# Designing a miniprotein binder for Maturase K

The starting design is a 73-residue miniprotein that lays its first β-strand alongside a strand of Maturase K from Rotaria. The target sequence may represent just one domain.

Target sequence: MIKLHSLTHLTMTLYNLEFDDFEEFLLKLCSPLQLFDAKIKSRDRSYLNADRWERFISQNMTSLIRFTFRYSDIIDDEFELTFYHSLINRFTSSFWIDRKWFFKLFIKENELIYSIRPYQYVSRDRKLQI

Starting binder: RLTPREILSRVGPRRRSSASGEEAASGNPNRLAIFILAINSDGDERELFIDVPEGVSSQDALDAILEALAADQ

Structure prediction before any mutation:
Amino acid sequence: MIKLHSLTHLTMTLYNLEFDDFEEFLLKLCSPLQLFDAKIKSRDRSYLNADRWERFISQNMTSLIRFTFRYSDIIDDEFELTFYHSLINRFTSSFWIDRKWFFKLFIKENELIYSIRPYQYVSRDRKLQI
Amino acid sequence: RLTPREILSRVGPRRRSSASGEEAASGNPNRLAIFILAINSDGDERELFIDVPEGVSSQDALDAILEALAADQ
Repeated sequence: MIKLHSLTHLTMTLYNLEFDDFEEFLLKLCSPLQLFDAKIKSRDRSYLNADRWERFISQNMTSLIRFTFRYSDIIDDEFELTFYHSLINRFTSSFWIDRKWFFKLFIKENELIYSIRPYQYVSRDRKLQI
Repeated sequence: RLTPREILSRVGPRRRSSASGEEAASGNPNRLAIFILAINSDGDERELFIDVPEGVSSQDALDAILEALAADQ
């Protein structure tokens, strides 16, 4: 097992990686991450399992302060509205709320997009600079 | 078929255009690609990217990323 004890920030952009392999990587990395940002384009809907994320973070990422997550998948003929509606109440337990990690769910340009970001009430003002 | 050493040789710094991952998805939407930006407690940054060749498992590609991160420490 390779351990990177000094890593505190990790940003990952992943195409077509299954959640099982992603979890195994983070376990092998075994770093005291304070910031984790994941952008994932994958057909593996396991990335949208809030209970699984909660258990994984609670057990293995206890130093985590800032979590940013964006999952996207292409909408195709197998897309069902019942699946879309089932996503609305997934990342809403006290675990997520207490940490102020709030989800946003929408469809853009033929993609389903599910993101979790730290609440930043003043984030609307970031357009002032650039 | 690529050996672990050959897979590791494919891991390298990210090119600016490929950082968005657009290049990895444009030709084959099912192809595995991994980009990592890692920062340690001293503030040292590492950028690692691999567009995973066909026939290489996700586990082997991720193991190569781990080795690249560890080897440069």

Binder residues 33 to 39 pair with the target's Thr8 to Tyr15 through backbone hydrogen bonds. The preceding loop reaches target Asn16, and the binder's third helix covers a largely hydrophobic surface around target Phe25. All structures and binding effects here are calculated, and only experiments could confirm them.

Each step mutates the template, meaning the best design so far. Numbered residues belong to the binder unless identified as the target's.

## 1. Position 31

Asparagine goes in place of Arg31, a loop residue with a backbone hydrogen bond to target Asn16. The mutation is predicted to be deleterious. The bond survives, so the contacts leave the loss unexplained.

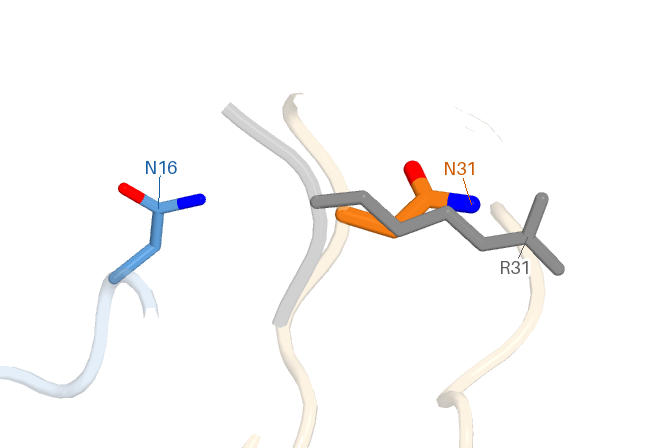
Asparagine (orange, the new side chain) in place of Arg31 (gray, the old), beside target Asn16 (blue). Dashes in these pictures mark polar contacts in a single prediction; a bond that most other predictions lack is treated as absent in the text.

## 2. Positions 32, 35 and 65

This step puts histidine in place of Leu32, serine in place of Phe35 and valine in place of Ile65, which touch target Leu17, Thr13 and Phe25, respectively. The modelled interaction gets weaker. His32 leaves target Leu17 to hydrogen-bond with target Asn16, Ser35 keeps only its backbone pairing, and Val65 retains its contact. Reduced nonpolar packing is a plausible cause.

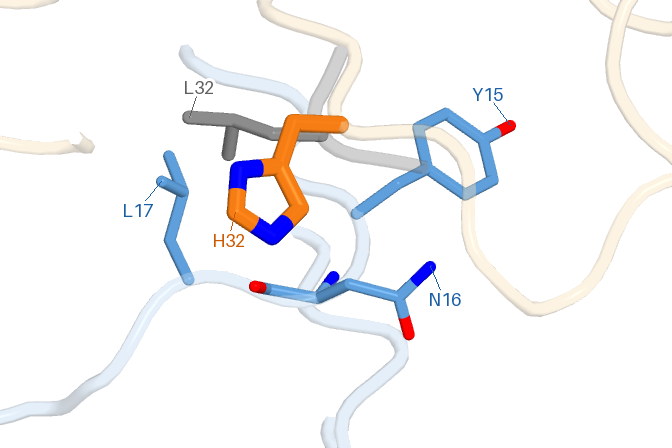
Histidine in place of Leu32, near target Tyr15, Asn16 and Leu17.

## 3. Position 34

The strand receives valine in place of Ile34, which rests against target Leu14. This is expected to reduce affinity. Valine still reaches that leucine, but Ala38 loses target Leu7 and Ser58 its hydrogen bond to target Asp21. One carbon fewer may loosen the fit.

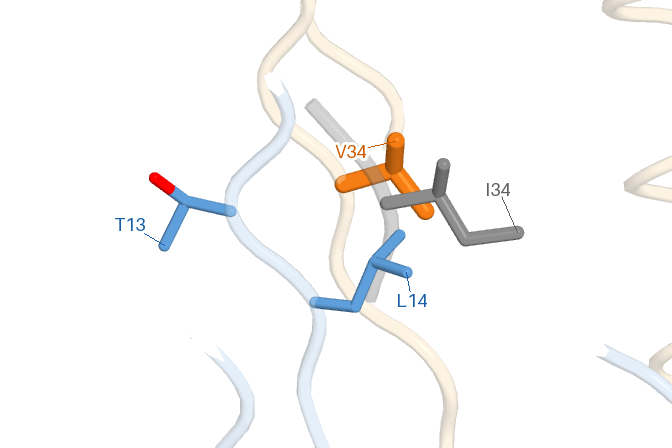
Valine in place of Ile34, with target Thr13 and Leu14.

## 4. Position 36

Tyrosine is tried in place of Ile36, which nestles against target Met12 and Phe25. The modelled interaction gets much weaker, and no reliable binding arrangement emerges. This hydrophobic site probably has too little room for a large ring with a polar tip.

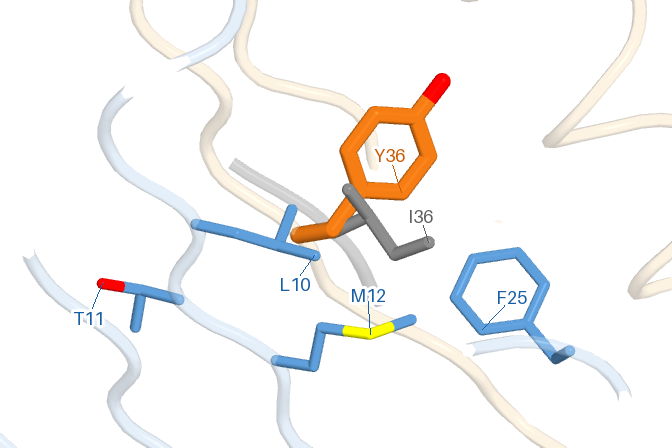
Tyrosine in place of Ile36, among target Leu10, Thr11, Met12 and Phe25.

## 5. Position 69

The third helix takes methionine in place of Leu69, a neighbor of target Leu4. The change is predicted to be deleterious, although methionine touches both target Leu4 and Leu29. Ordering its flexible chain may cost more than the added contact returns.

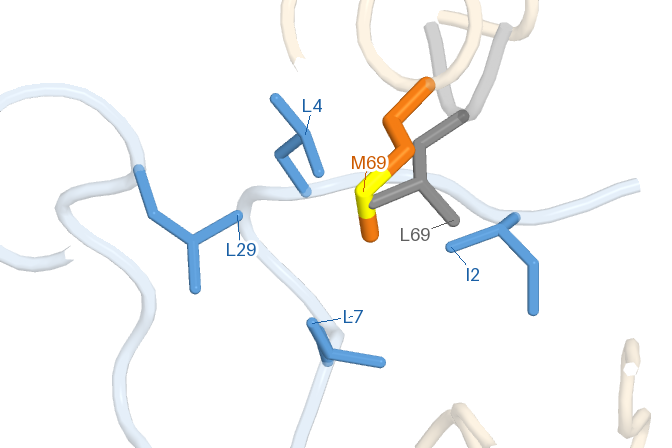
Methionine in place of Leu69, with target Ile2, Leu4, Leu7 and Leu29.

## 6. Positions 13, 49 and 70

The mutations are valine in place of Pro13, tryptophan in place of Phe49 and glutamate in place of Ala70. Only Ala70 approaches the target, grazing its Ile2 and Leu4. Predicted affinity falls. Glu70 meets target Leu4 and Asp72 meets target Met1, but Ser58 loses its bond to target Asp21. The other two mutations remain off the interface and might disturb the binder's own fold.

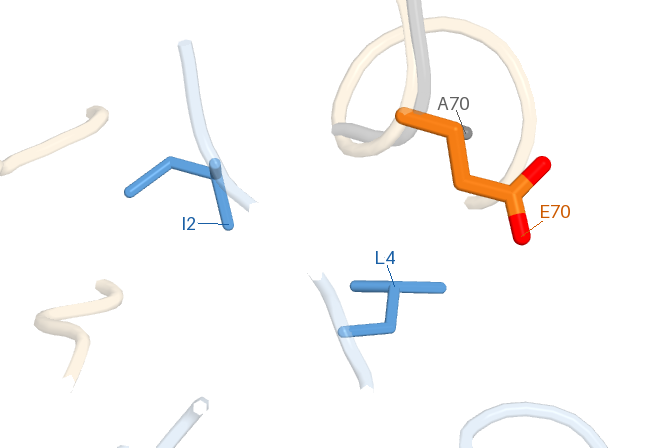
Glutamate in place of Ala70, near target Ile2 and Leu4.

## 7. Positions 35, 39 and 62

Here aspartate stands in place of Phe35, valine in place of Ile39 and alanine in place of Leu62. The first two originals lie against target Thr13 and His9, while Leu62 spans target Leu17, Asp21 and Phe25. The set is predicted to be strongly deleterious, leaving the binder's placement uncertain. Stripping nonpolar surface from strand and helix together is the likely reason.

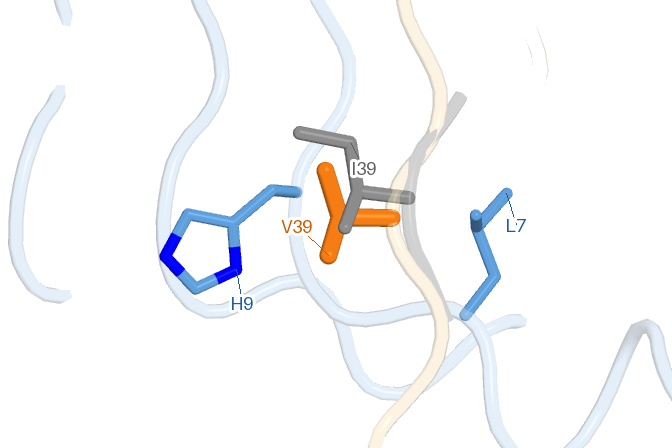
Valine in place of Ile39, beside target Leu7 and His9.

## 8. Position 29

Isoleucine goes in place of Pro29, whose backbone hydrogen-bonds to target Asn16. The modelled interaction weakens. Ile29 merely brushes that asparagine, and Ala38 loses target Leu7. Proline's rigidity may help shape the loop.

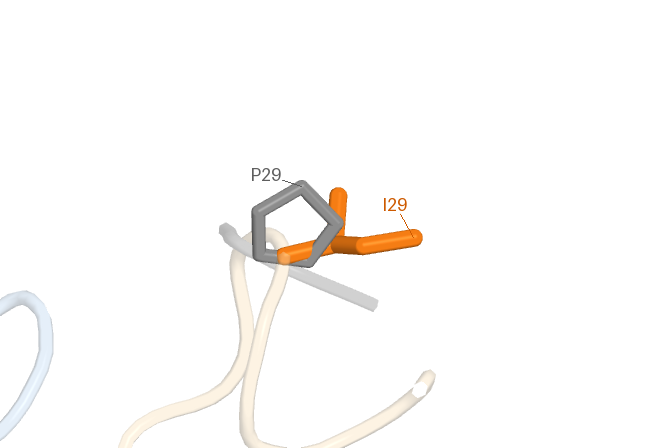
Isoleucine in place of Pro29, with no target residue close enough to be drawn.

## 9. Positions 35, 37 and 40

The strand receives tyrosine in place of Phe35, lysine in place of Leu37 and aspartate in place of Asn40. The originals, respectively, lie against target Thr13, pair with target Thr11's backbone, and touch target Ser6 and Leu7. The combination is expected to enhance affinity and becomes the template.

Tyr35 and Lys37 preserve the old contacts, Asp40 retains only target Leu7, and Ala70 gains target Leu4. More polar side chains may suit this threonine-rich face, though no single mutation can be credited.

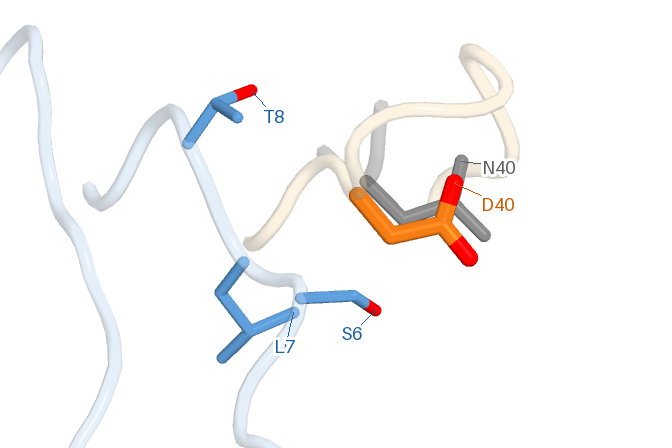
Aspartate in place of Asn40, with target Ser6, Leu7 and Thr8.

## 10. Positions 35, 37 and 63

This step puts lysine in place of Tyr35, arginine in place of Lys37 and lysine in place of Asp63. The first two pair with target Thr13 and Thr11, and Asp63 forms a salt bridge with target Lys28. Binding is predicted to weaken. The binder shifts, keeping these backbone bonds but losing the salt bridge and the ring's contact with target Thr13. Repulsion between Lys63 and target Lys28 may contribute.

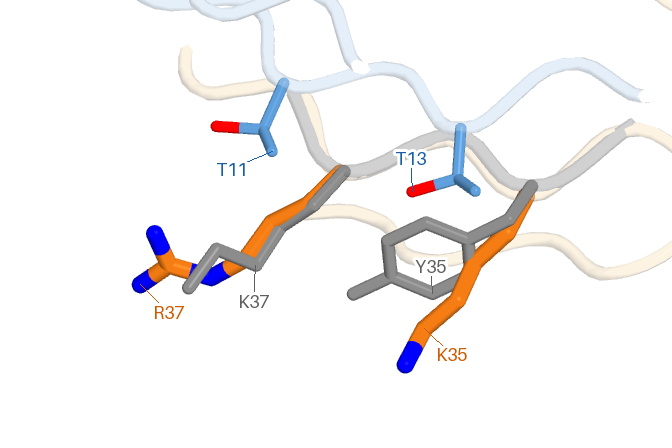
Lysine in place of Tyr35 and arginine in place of Lys37, opposite target Thr11 and Thr13.

## 11. Positions 22, 31 and 38

The mutations are glutamine in place of Glu22, lysine in place of Arg31 and leucine in place of Ala38. Glu22 has no lasting contact, Arg31 bonds to target Asn16, and Ala38 touches target Leu7. Together they are expected to reduce affinity. Lys31 keeps the bond and Leu38 adds target Ile2 and Leu10, but Ile65 and Ala70 lose their contacts. The bulkier leucine may wedge the third helix away.

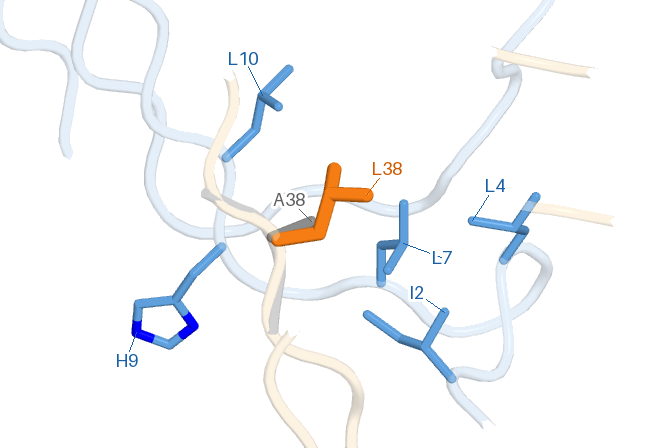
Leucine in place of Ala38, among target Ile2, Leu4, Leu7, His9 and Leu10.

## 12. Positions 25, 31 and 36

Serine goes in place of Ala25, which touches target Tyr15, with glutamine in place of Arg31 near target Asn16 and tyrosine in place of Ile36 against target Met12 and Phe25. The modelled interaction gets far weaker. Gln31 keeps its backbone bond, Ser25 loses contact, and Tyr36 trades target Phe25 for target Leu10. Step 4 makes crowding by tyrosine the leading suspect.

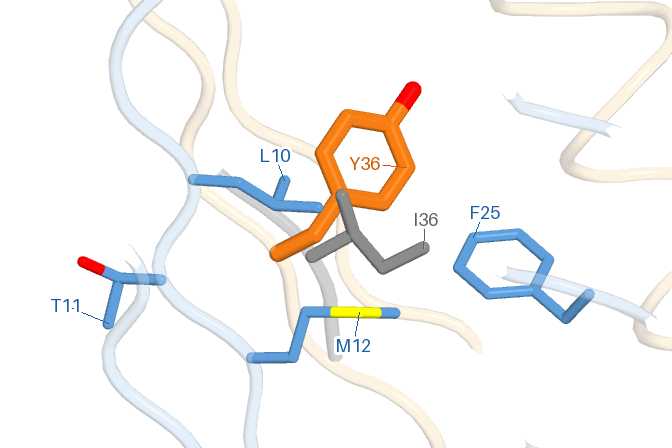
Tyrosine in place of Ile36, with target Leu10, Thr11, Met12 and Phe25.

## 13. Position 32

The loop takes lysine in place of Leu32, which leans on target Leu17. This is predicted to be beneficial, and the design becomes the template. Lys32 touches both target Asn16 and Leu17, while Ile34 and Ser58 also gain target Leu17. Unlike the histidine of step 2, lysine offers a long aliphatic stem, which probably preserves packing while its charge stays near solvent.

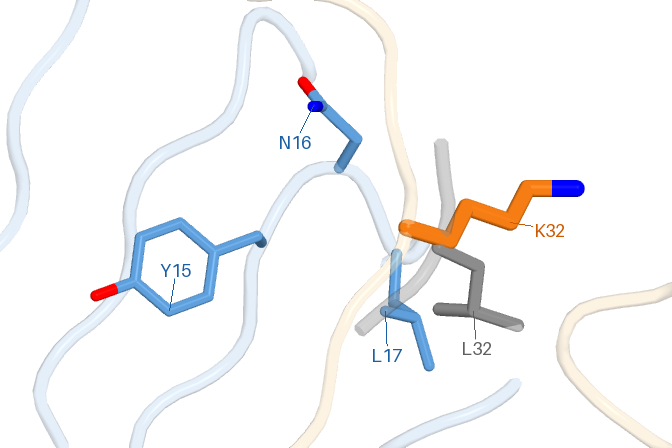
Lysine in place of Leu32, beside target Tyr15, Asn16 and Leu17.

## 14. Positions 33, 36 and 70

This step puts valine in place of Ala33, valine in place of Ile36 and arginine in place of Ala70. Ala33 pairs with and touches target Tyr15, Ile36 now contacts target Leu10 and Met12, and Ala70 skims target Leu4. The modelled interaction gets stronger, and all three mutations enter the template.

Val33 keeps its contacts, Val36 retains target Met12, and Arg70 settles against target Leu4. Glu22 and Ala25 close on target Tyr15, and Ala25 bonds to target Asn16 as Pro29 lets go. Valine's preference for strands may help, but the contributions cannot be separated.

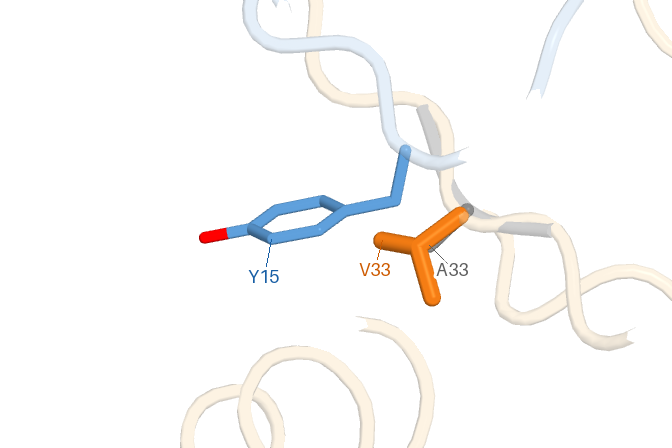
Valine in place of Ala33, against target Tyr15.

## 15. Positions 4, 21 and 31

Leucine goes in place of Pro4 and alanine in place of Gly21, both without lasting target contacts, along with leucine in place of Arg31, which bonds to target Asn16. Affinity is expected to drop sharply. Ala25, Asn28 and residue 31 lose their bonds to target Asn16, though Pro29 regains one, and Ser26 loses its bond to target Lys41. The loop appears to rearrange.

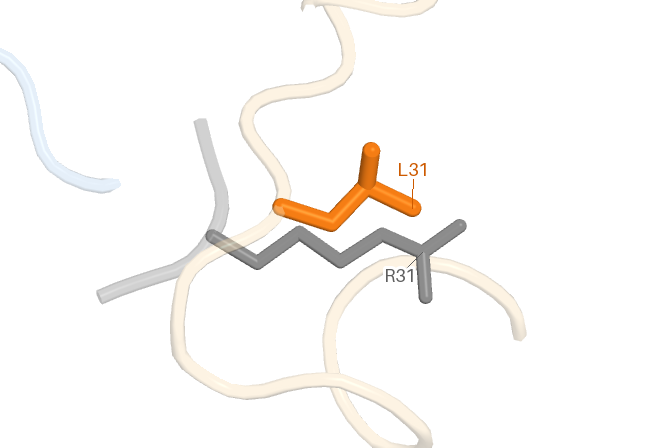
Leucine in place of Arg31, with no target residue close enough to be drawn.

## 16. Positions 24, 31 and 41

The mutations are isoleucine in place of Ala24, leucine in place of Arg31 and glutamate in place of Ser41. Ala24 has no persistent contact, while the others make backbone bonds to target Asn16 and Ser6, respectively. The set is predicted to be deleterious. Both bonds persist and Glu41 adds packing against target Ser6, but Ala25 and Asn28 release target Asn16, and Lys32 leaves target Leu17. Again, an altered loop may be responsible.

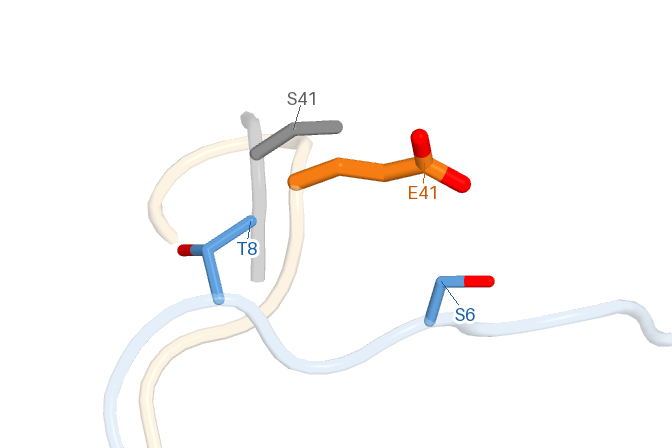
Glutamate in place of Ser41, near target Ser6 and Thr8.

## 17. Position 31

Leucine in place of Arg31, the partner of target Asn16, is now tested alone. The modelled interaction gets much weaker. Leu31 lies against target Leu14 and Leu17, while Lys32 pairs with target Tyr15 and Ile34 with target Thr13, suggesting that the strand slips by one residue. Glu22 and Ala25 lose their contacts. Leucine's tendency to bury itself may unsettle the loop, although the result varies with the accompanying mutations in steps 15 and 16.

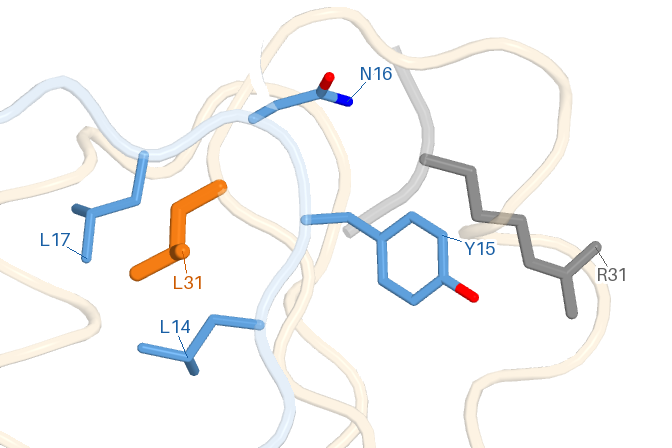
Leucine in place of Arg31, with the old binder laid onto the new pose near target Leu14, Tyr15, Asn16 and Leu17.

## 18. Positions 35, 44 and 72

Lysine goes in place of Tyr35, alanine in place of Asp44 and valine in place of Asp72. Tyr35 lies against target Thr13, Asp44 grazes target Met1 and Ile2, and Asp72 touches target Met1. These changes are expected to reduce affinity. Lys35 keeps only its backbone pairing, the other two lose contact, and Glu22, Ala25 and Ser26 each give up an interaction. As in step 10, losing the ring may be part of the cost.

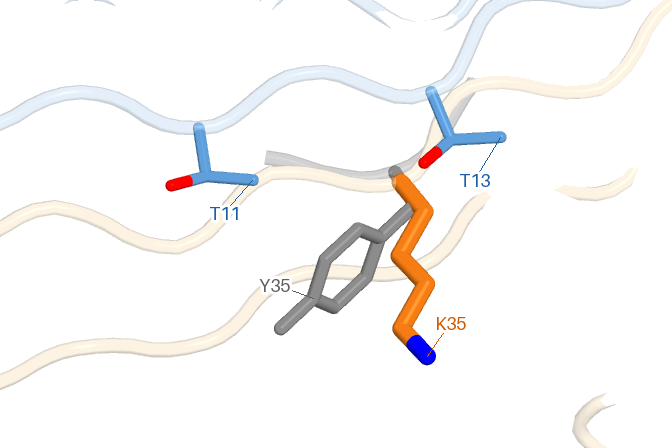
Lysine in place of Tyr35, opposite target Thr11 and Thr13.

## What the target wants from a binder

The best design is the template from step 14, carrying Lys32, Val33, Tyr35, Val36, Lys37, Asp40 and Arg70. It is predicted to bind far better than the starting design, with a confidently modelled interface.

Final binder: RLTPREILSRVGPRRRSSASGEEAASGNPNRKVIYVKAIDSDGDERELFIDVPEGVSSQDALDAILEALRADQ

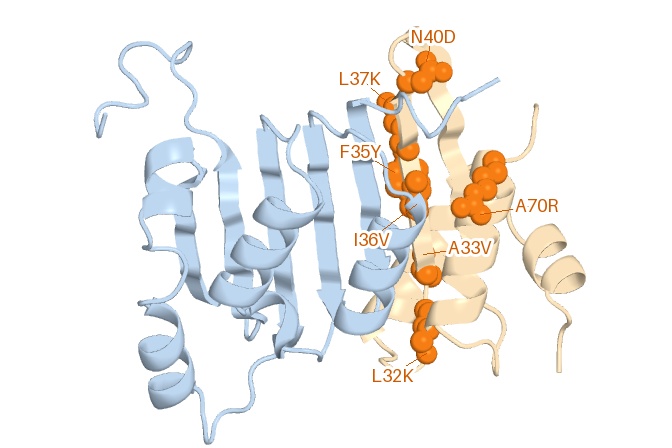
The final complex, with the target pale blue, the binder pale orange and side chains that differ from the start as orange spheres.

The predictions favor a strand, residues 33 to 39, paired in register with the target's Thr8 to Tyr15. Its hydrophobic face suits modest aliphatic side chains: isoleucine at 34, valine or isoleucine at 36, and probably alanine at 38. The opposite face does well with valine at 33, an aromatic ring at 35, lysine at 37 and isoleucine at 39, though these preferences rest on combined mutations.

Near target Asn16 and Leu17, the models favor proline at 29, arginine at 31 and lysine at 32. In the third helix, the best design keeps Leu62, Ile65 and Leu66 over target Phe25, Leu69 against target Leu4, and Asp63 opposite target Lys28.

The clearest predicted liabilities are tyrosine at 36, leucine at 31, and trimming several hydrophobic contacts at once. Extra contacts alone are a poor guide, since the variants with Met69 and Leu38 gain some yet are predicted to bind less well.